Nanobody variants against a DegP-like PDZ domain

The target is the PDZ domain of the probable periplasmic serine endoprotease DegP-like from Rickettsia conorii.

Target sequence: LKKDGKVSRGRLGVTIQDLTEDISEGLGLKNTRGVLVAKVQEDGPGDKAGIKTGDIIIEFADIPVKNTKKLRVIIADAPIDQEVKVKILRDK

Starting nanobody, numbered sequentially along the chain: QVQLVETGGGLVQPGGSLRLSCTASGFTFSDYNMNWVRQAPGKGLEWLSLIRSSDGSTSYADSVKGRFTISRDNAKNTLYLQMNSLQPDDTAVYFCAREVEIPINGYIIEEFHWGQGTQVTVSS

Co-folded model of the target and the binder:
């Protein structure tokens, strides 16, 4: 299941990490592409955007996200003062 | 440089207890929020508990509330998880996680840095 969310500057209210092979296997994924949402702050921007613990971020600002390093590069170049689309994979 | 080493896992019967420890080095332990997470066989990652650096307050996932207790000893650079009333569904690798804030371009991203994990097996 894929879902879109939108975020803006400031604290995102989610805690992320790289997917390892062990984590990917546990989730039934074929590869380690994406960034795992490990925690969502209640009532924070991520929660309000519909992001849940266990989601995999696969795109940010319409750019594919392979890992946390790539996500940081994407965010460093993201447009200022705009909401940004975040695409997630949930439940496989 | 940064190390988190989890210990205290093992085999325990249903209803039993274990106390996990996580020894931290390479950073100022008292400055960071610390978390426990776990990964069960065939499942994704589950966040369990948080203890905050600022005031020592704690939060727990509903699945472990009342059974698990997170604590820390800043003088020993050690995080603990007391696990009571363990059931087979608690079988997992348990990880200690340091929460890190990364400011980039007006966004604040939070990331976990974690150790190797310690295996807990609950089986009769």
């Amino acid at each position: 299941l894929k879902k879109d969310g939108k975020v803006s500057r400031g604290r995102l209210g989610v805690t992320i990490q790289d997917l390892t092979e062990d984590i990917s296997e546990g989730l039934g994924l074929k590869n380690t592409r994406g960034v795992l949402v490990a925690k969502v702050q209640e009532d924070g921007p991520g929660d309000k955007a519909g992001i849940k613990t266990g989601d995999i971020i696969i795109e940010f600002a319409d750019i594919p996200v392979k890992n946390t390093k790539k996500l940081r590069v994407i965010i460093a170049d993201a447009p200022i003062d705009q909401e940004v689309k975040v695409k997630i994979l949930r439940d496989k | 440089q940064v190390q988190l080493v989890e210990t205290g896992g093992g085999l325990v019967q249903p209803g039993g207890s274990l106390r996990l420890s996580c020894t931290a080095s390479g950073f100022t332990f008292s400055d960071y929020n610390m978390n426990w997470v776990r990964q069960a066989p065939g499942k994704g990652l589950e966040w369990l508990s948080l203890i905050r650096s600022s005031d020592g307050s704690t939060s727990y996932a509903d699945s472990v509330k009342g059974r698990f207790t997170i604590s820390r000893d800043n003088a020993k650079n050690t995080l603990y998880l007391q696990m009571n009333s363990l059931q087979p569904d608690d079988t997992a690798v348990y990880f200690c996680a340091r929460e890190v804030e990364i400011p980039i371009n007006g966004y604040i991203i939070e990331e976990f840095h974690w150790g190797q994990g310690t295996q807990v097996t609950v089986s009769s």

All structures and outcomes here are computed rather than measured, with each effect judged by how a structure prediction model scores the interface.

Round 1. The replacement is Glu111 to Tyr, in the binder's CDR3 loop. The glutamate rests against target Ile16 and Thr68 and forms a salt bridge with target Arg72. Predicted binding is far weaker, and the starting nanobody remains the working design. The variant cannot be placed reliably, perhaps because a bulky ring fits poorly between the target's strand and helix.

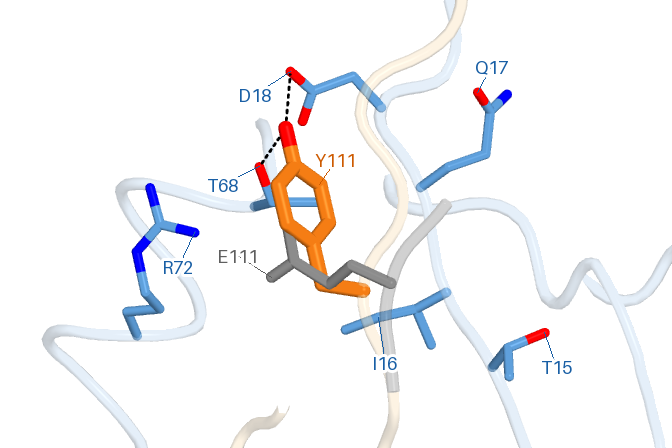
Glu111 to Tyr near target Ile16, Thr68 and Arg72, with the old side chain gray, the new one orange and target residues blue. In every panel, a dashed line is a polar contact in that particular model; some don't hold up in repeat predictions, and the text doesn't count them.

Round 2. Binder Phe112 to Leu alters a CDR3 residue that lies against target Thr15, Ala38 and Lys39 and pairs its backbone with that of target Ile16. The variant is inferior by the score and is dropped. Its binding mode is uncertain. Leucine may cover this partly polar surface less well than the ring while adding no polar group in return.

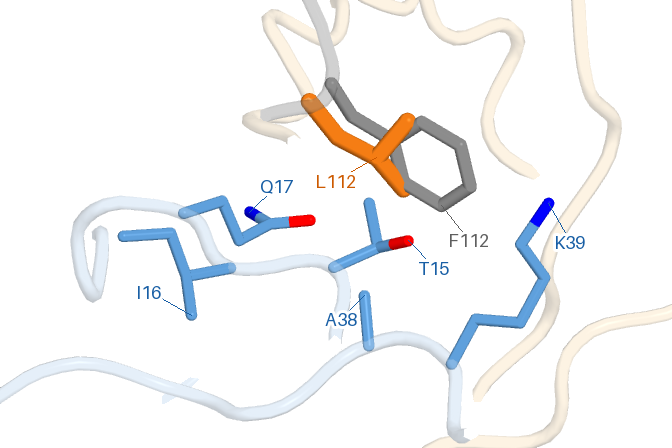
Phe112 to Leu beside target Thr15, Ile16, Ala38 and Lys39.

Round 3. CDR3 receives Glu99 to Arg and Glu110 to Thr. Glu99 forms a salt bridge with target Lys39, while Glu110 forms one with target Arg11 and hydrogen-bonds to target Thr15 and the target Ile16 backbone. Predicted binding becomes much weaker, so neither is kept. No dependable complex emerges. Removing acids that face basic target residues is a plausible cause, though the replacements cannot be judged separately.

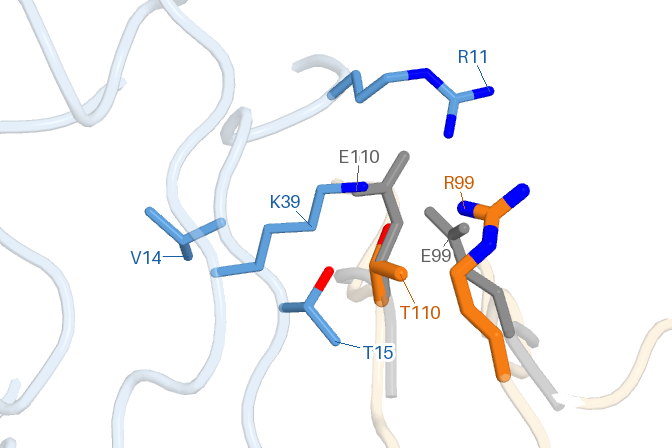
Glu99 to Arg and Glu110 to Thr, with target Arg11, Thr15 and Lys39.

Round 4. Ile102 to Arg is paired with Tyr107 to Phe, both in CDR3. Ile102 touches target Arg72, and Tyr107 sits among target Ser8, Arg9, Leu12, Phe60 and Ile75. By the score the pair is far inferior, and the working design stands. The model finds no convincing placement. Repulsion from target Arg72, loss of the tyrosine hydroxyl, or both could be responsible.

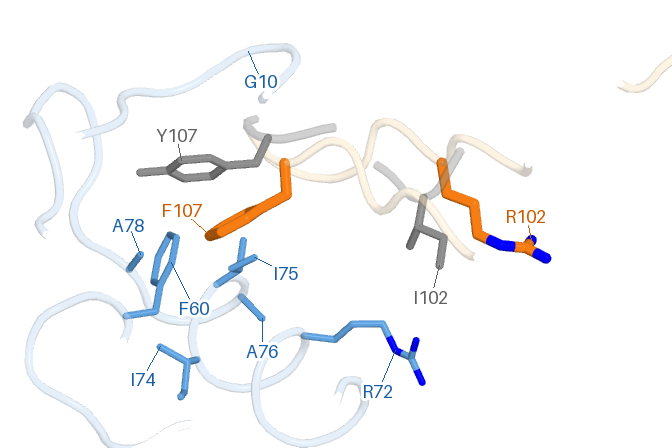
Ile102 to Arg and Tyr107 to Phe, laid onto the earlier design's pose, with target Phe60, Arg72 and Ile75.

Round 5. The binder takes Glu111 to Gln and Phe112 to Gln. The glutamate contacts target Ile16, Thr68 and Arg72, and the phenylalanine contacts target Thr15, Ala38, Lys39 and the Ile16 backbone. Predicted binding is stronger, and both enter the working design. Gln111 keeps the packing and trades the salt bridge for hydrogen bonds to target Thr68 and Arg72, while Gln112 retains only target Thr15 and the backbone pairing. In the binder framework, Gln39 gains target Leu27 and Leu45 gains target Thr53. Binder Gly106 loses its bond to target Gly10, and binder Tyr107 loses target Ser8 and Ile75. The new hydrogen bonds may outweigh these losses, but neither glutamine can be credited alone.

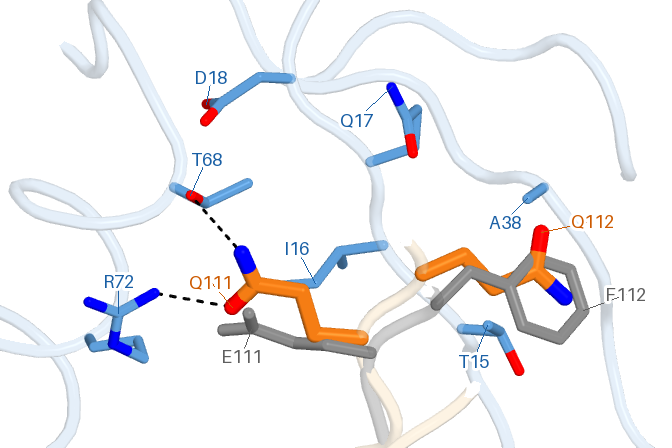
Glu111 to Gln and Phe112 to Gln among target Thr15, Ile16, Thr68 and Arg72.

Round 6. Pro103 to Glu changes a CDR3 residue with no lasting target contact. The result is superior by the score and is carried forward. Glu103 has no consistent partner either, but binder Asn105 gains a hydrogen bond to the target Ala76 backbone, and binder Gly106 and Tyr107 recover target Gly10 and Ser8, respectively. Releasing proline's backbone constraint may let the loop settle, or the negative charge may suit this arginine-rich region.

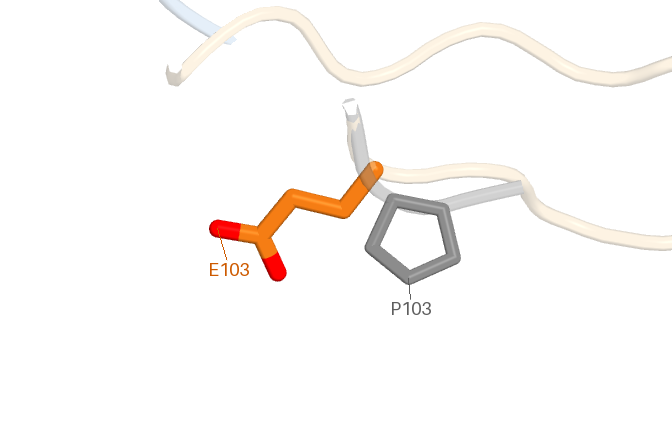
Pro103 to Glu, with no target residue close enough to be drawn.

Round 7. The replacement is Ile109 to Phe in CDR3, where the isoleucine currently touches target Val14 and Ile16. Predicted binding grows stronger, and Phe109 joins the working design. The ring meets target Leu12, Ile16 and Ile75, probably filling the hydrophobic space between strand and helix more completely. This comes despite binder Asn105 and Tyr107 losing hydrogen bonds to the target backbone at Ala76 and Pro79, respectively.

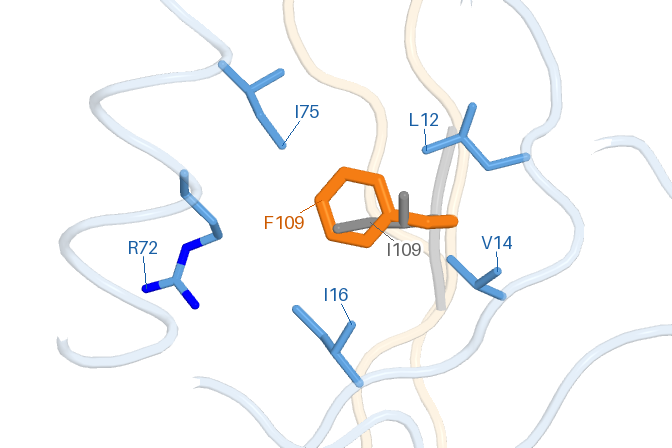
Ile109 to Phe amid target Leu12, Val14, Ile16 and Ile75.

Round 8. Ile104 to Val and Tyr107 to His come together in CDR3. Ile104 lies on target Arg72, Ile75 and Ala76, and Tyr107 on target Ser8, Arg9, Leu12, Phe60 and Ile75. The variant is greatly inferior by the score and is set aside. Val104 no longer reaches target Arg72, and His107 loses target Phe60 while hydrogen-bonding to the target Ser8 backbone. Binder Phe109 adds target Val14 and Arg72. Reduced hydrophobic packing at either replaced position may outweigh these additions.

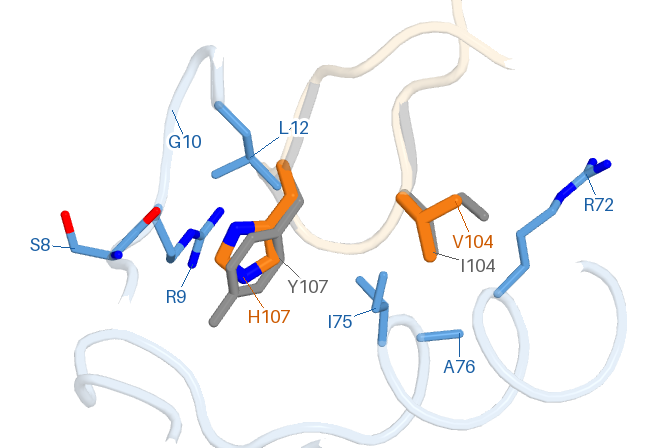
Ile104 to Val and Tyr107 to His, with target Ser8, Leu12, Arg72 and Ile75.

Round 9. Leu50 to Ile in CDR2 accompanies Ile102 to Val in CDR3. The old residues only graze target Lys39 and Arg72, respectively. Predicted binding is essentially unchanged, and neither is adopted. Ile50 stays marginal, while Val102 settles against target Arg72. These peripheral positions seem to tolerate conservative swaps, at least in combination.

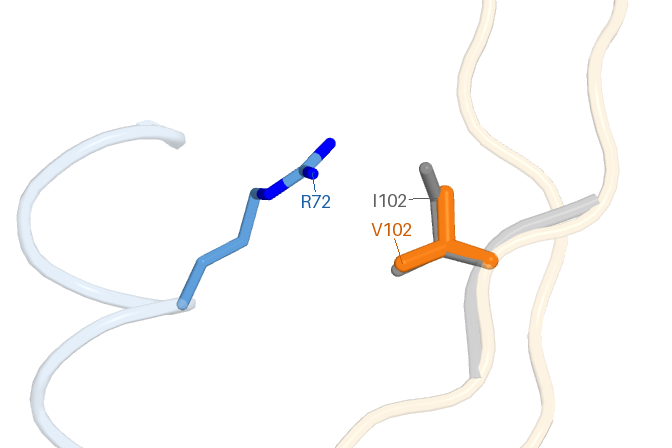
Ile102 to Val next to target Arg72.

Round 10. Asn35 to Asp alters a CDR1 residue that hydrogen-bonds to target Lys39. The two designs are about level by the score, so Asn35 stays. Asp35 forms a salt bridge with the lysine, and binder Gln39 gains a hydrogen bond to the target Ile23 backbone. Since binder Glu99 already pairs with that lysine, another acid may add little.

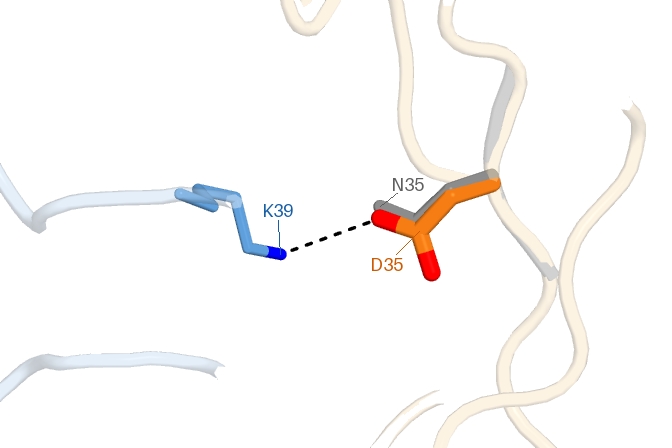
Asn35 to Asp next to target Lys39.

Round 11. Binder Tyr107 to Ser replaces the ring that contacts target Ser8, Arg9, Leu12, Phe60 and Ile75. This gives far weaker predicted binding, and tyrosine is retained. The modelled complex is too uncertain to assign contacts, but serine is probably too small and polar to fill this site.

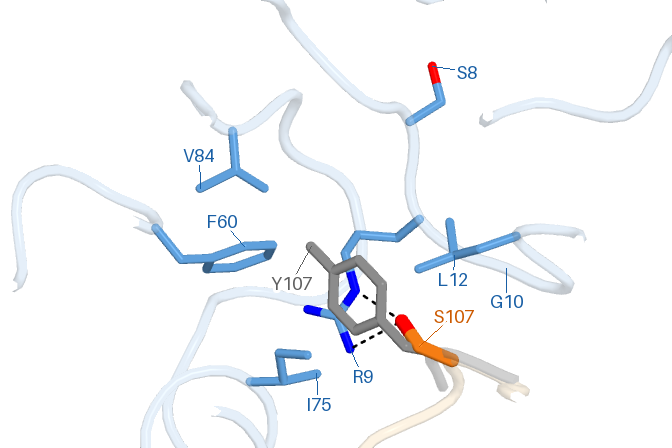
Tyr107 to Ser, with target Arg9, Leu12, Phe60 and Ile75.

Round 12. Binder Tyr107 to Thr changes the same residue, which spans the target's Ser8, Arg9, Leu12, Phe60 and Ile75. Threonine is inferior by the score and is not kept. It hydrogen-bonds to target Arg9 and still touches target Leu12 and Ile75, but misses target Ser8 and Phe60. Binder Asn105 regains its bond to the target Ala76 backbone. Threonine's methyl group may preserve some packing that serine cannot, without matching tyrosine's reach.

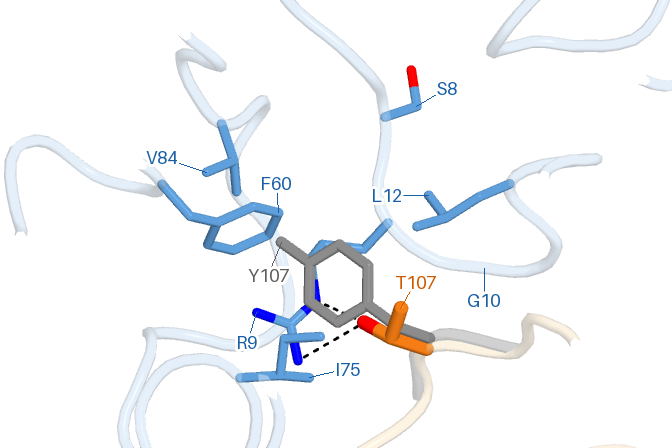
Tyr107 to Thr, with target Arg9, Leu12, Phe60 and Ile75.

Round 13. CDR3 receives Asn105 to Met and Ile108 to Asp. Asn105 hydrogen-bonds to the target backbone at Ile75 and Ala78 and touches target Ala76. Ile108 pairs its backbone with target Gly10 and Leu12 and leans on target Arg11. Predicted binding is much weaker, and both are discarded. No trustworthy arrangement is found. Methionine cannot reproduce the amide's hydrogen bonds, and aspartate favors an extended strand less than isoleucine does, so either could contribute.

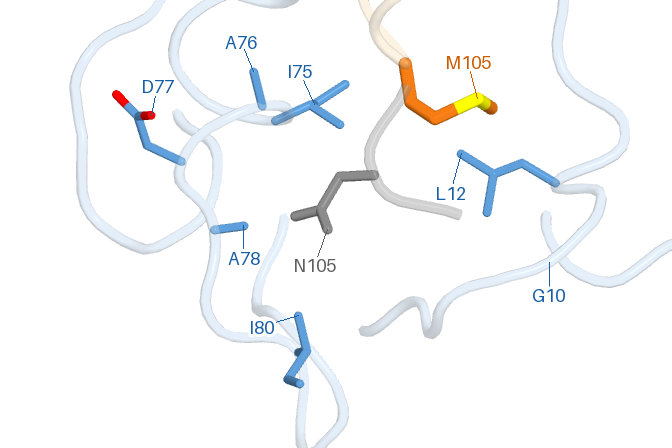
Asn105 to Met, laid onto the earlier design's pose, with target Ile75, Ala76 and Ala78.

Round 14. His113 to Leu changes a CDR3 residue that just brushes target Gln17. By the score leucine is inferior, so histidine remains. Leu113 makes the same faint contact, and the contacts do not explain the difference.

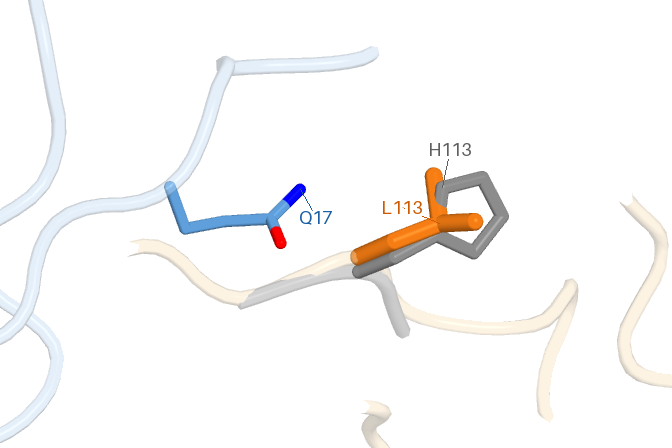
His113 to Leu beside target Gln17.

Round 15. The binder takes Gln111 to Glu and Gln112 to Met. Gln111 touches target Ile16 and hydrogen-bonds to target Thr68 and Arg72, while Gln112 touches target Thr15 and pairs with the target Ile16 backbone. Predicted binding is far weaker, leaving both glutamines in the working design. Glu111 restores the salt bridge with target Arg72 but loses target Thr68. Met112 adds target Lys39, and binder Leu45 loses target Thr53. The lost threonine contacts may matter, as may a nonpolar side chain at binder position 112, but the effects are not separated.

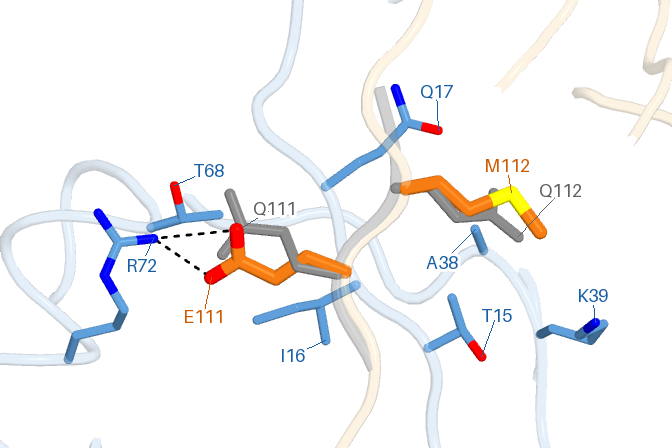
Gln111 to Glu and Gln112 to Met among target Thr15, Lys39, Thr68 and Arg72.

Round 16. Asn105 to Thr is combined with Gly106 to Ala in CDR3. Asn105 bonds to the target backbone at Ile75 and Ala78, and Gly106 to that of target Gly10. The pair proves far inferior by the score and is rejected. Its position on the target is unresolved. Threonine may be too short to make asparagine's bonds, or alanine may strain a turn that suits glycine.

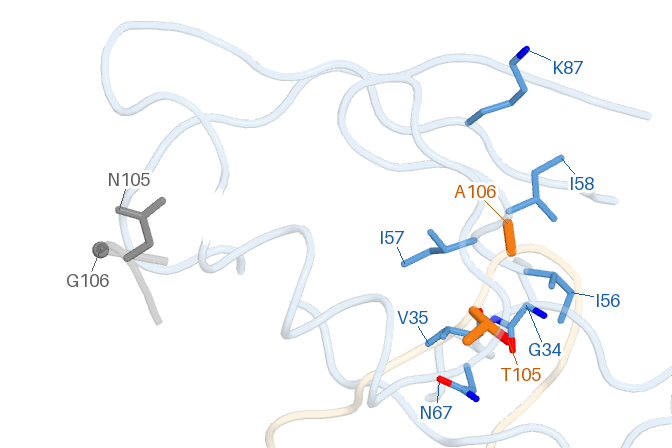
Asn105 to Thr and Gly106 to Ala, laid onto the earlier design's pose, with target Val35, Ile56, Ile57 and Ile58.

The best design overall is the working design from round 7, carrying Pro103 to Glu, Ile109 to Phe, Glu111 to Gln and Phe112 to Gln. Its predicted binding is far stronger than that of the start, and its interface is modelled with confidence.

Final sequence: QVQLVETGGGLVQPGGSLRLSCTASGFTFSDYNMNWVRQAPGKGLEWLSLIRSSDGSTSYADSVKGRFTISRDNAKNTLYLQMNSLQPDDTAVYFCAREVEIEINGYIFEQQHWGQGTQVTVSS

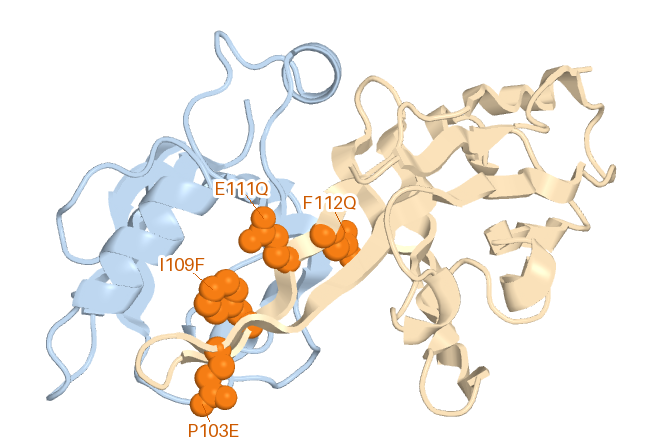
The whole final complex, with the target pale blue, the binder pale orange and side chains that differ from the start as orange spheres.

For this target, the predictions favor a CDR3 that lies like an extra strand along target Gly10 to Ile16, held by backbone hydrogen bonds from binder Gly106, Ile108, Glu110 and Gln112. The binder positions with the clearest side-chain preferences are 107 and 109, where tyrosine and phenylalanine cover the hydrophobic surface around target Leu12 and Ile75. Glutamate is also preferred over proline at binder position 103, apparently through an indirect effect.

Evidence from paired replacements supports glutamines at binder positions 111 and 112, and binder Ile104 and Asn105 against the end of the target helix. It likewise supports acids at binder positions 99 and 110, facing target Lys39 and Arg11. Binder Glu101 and framework Gln39, Leu45, Trp47 and Trp114 add contacts whose importance is untested.

In the binder, the predictions disfavor small polar residues at 107, tyrosine at 111, and leucine at 112 or 113. With less certainty about the individual cause, they also argue against placing arginine opposite the target's basic residues or disturbing the binder's Asn105 and Gly106.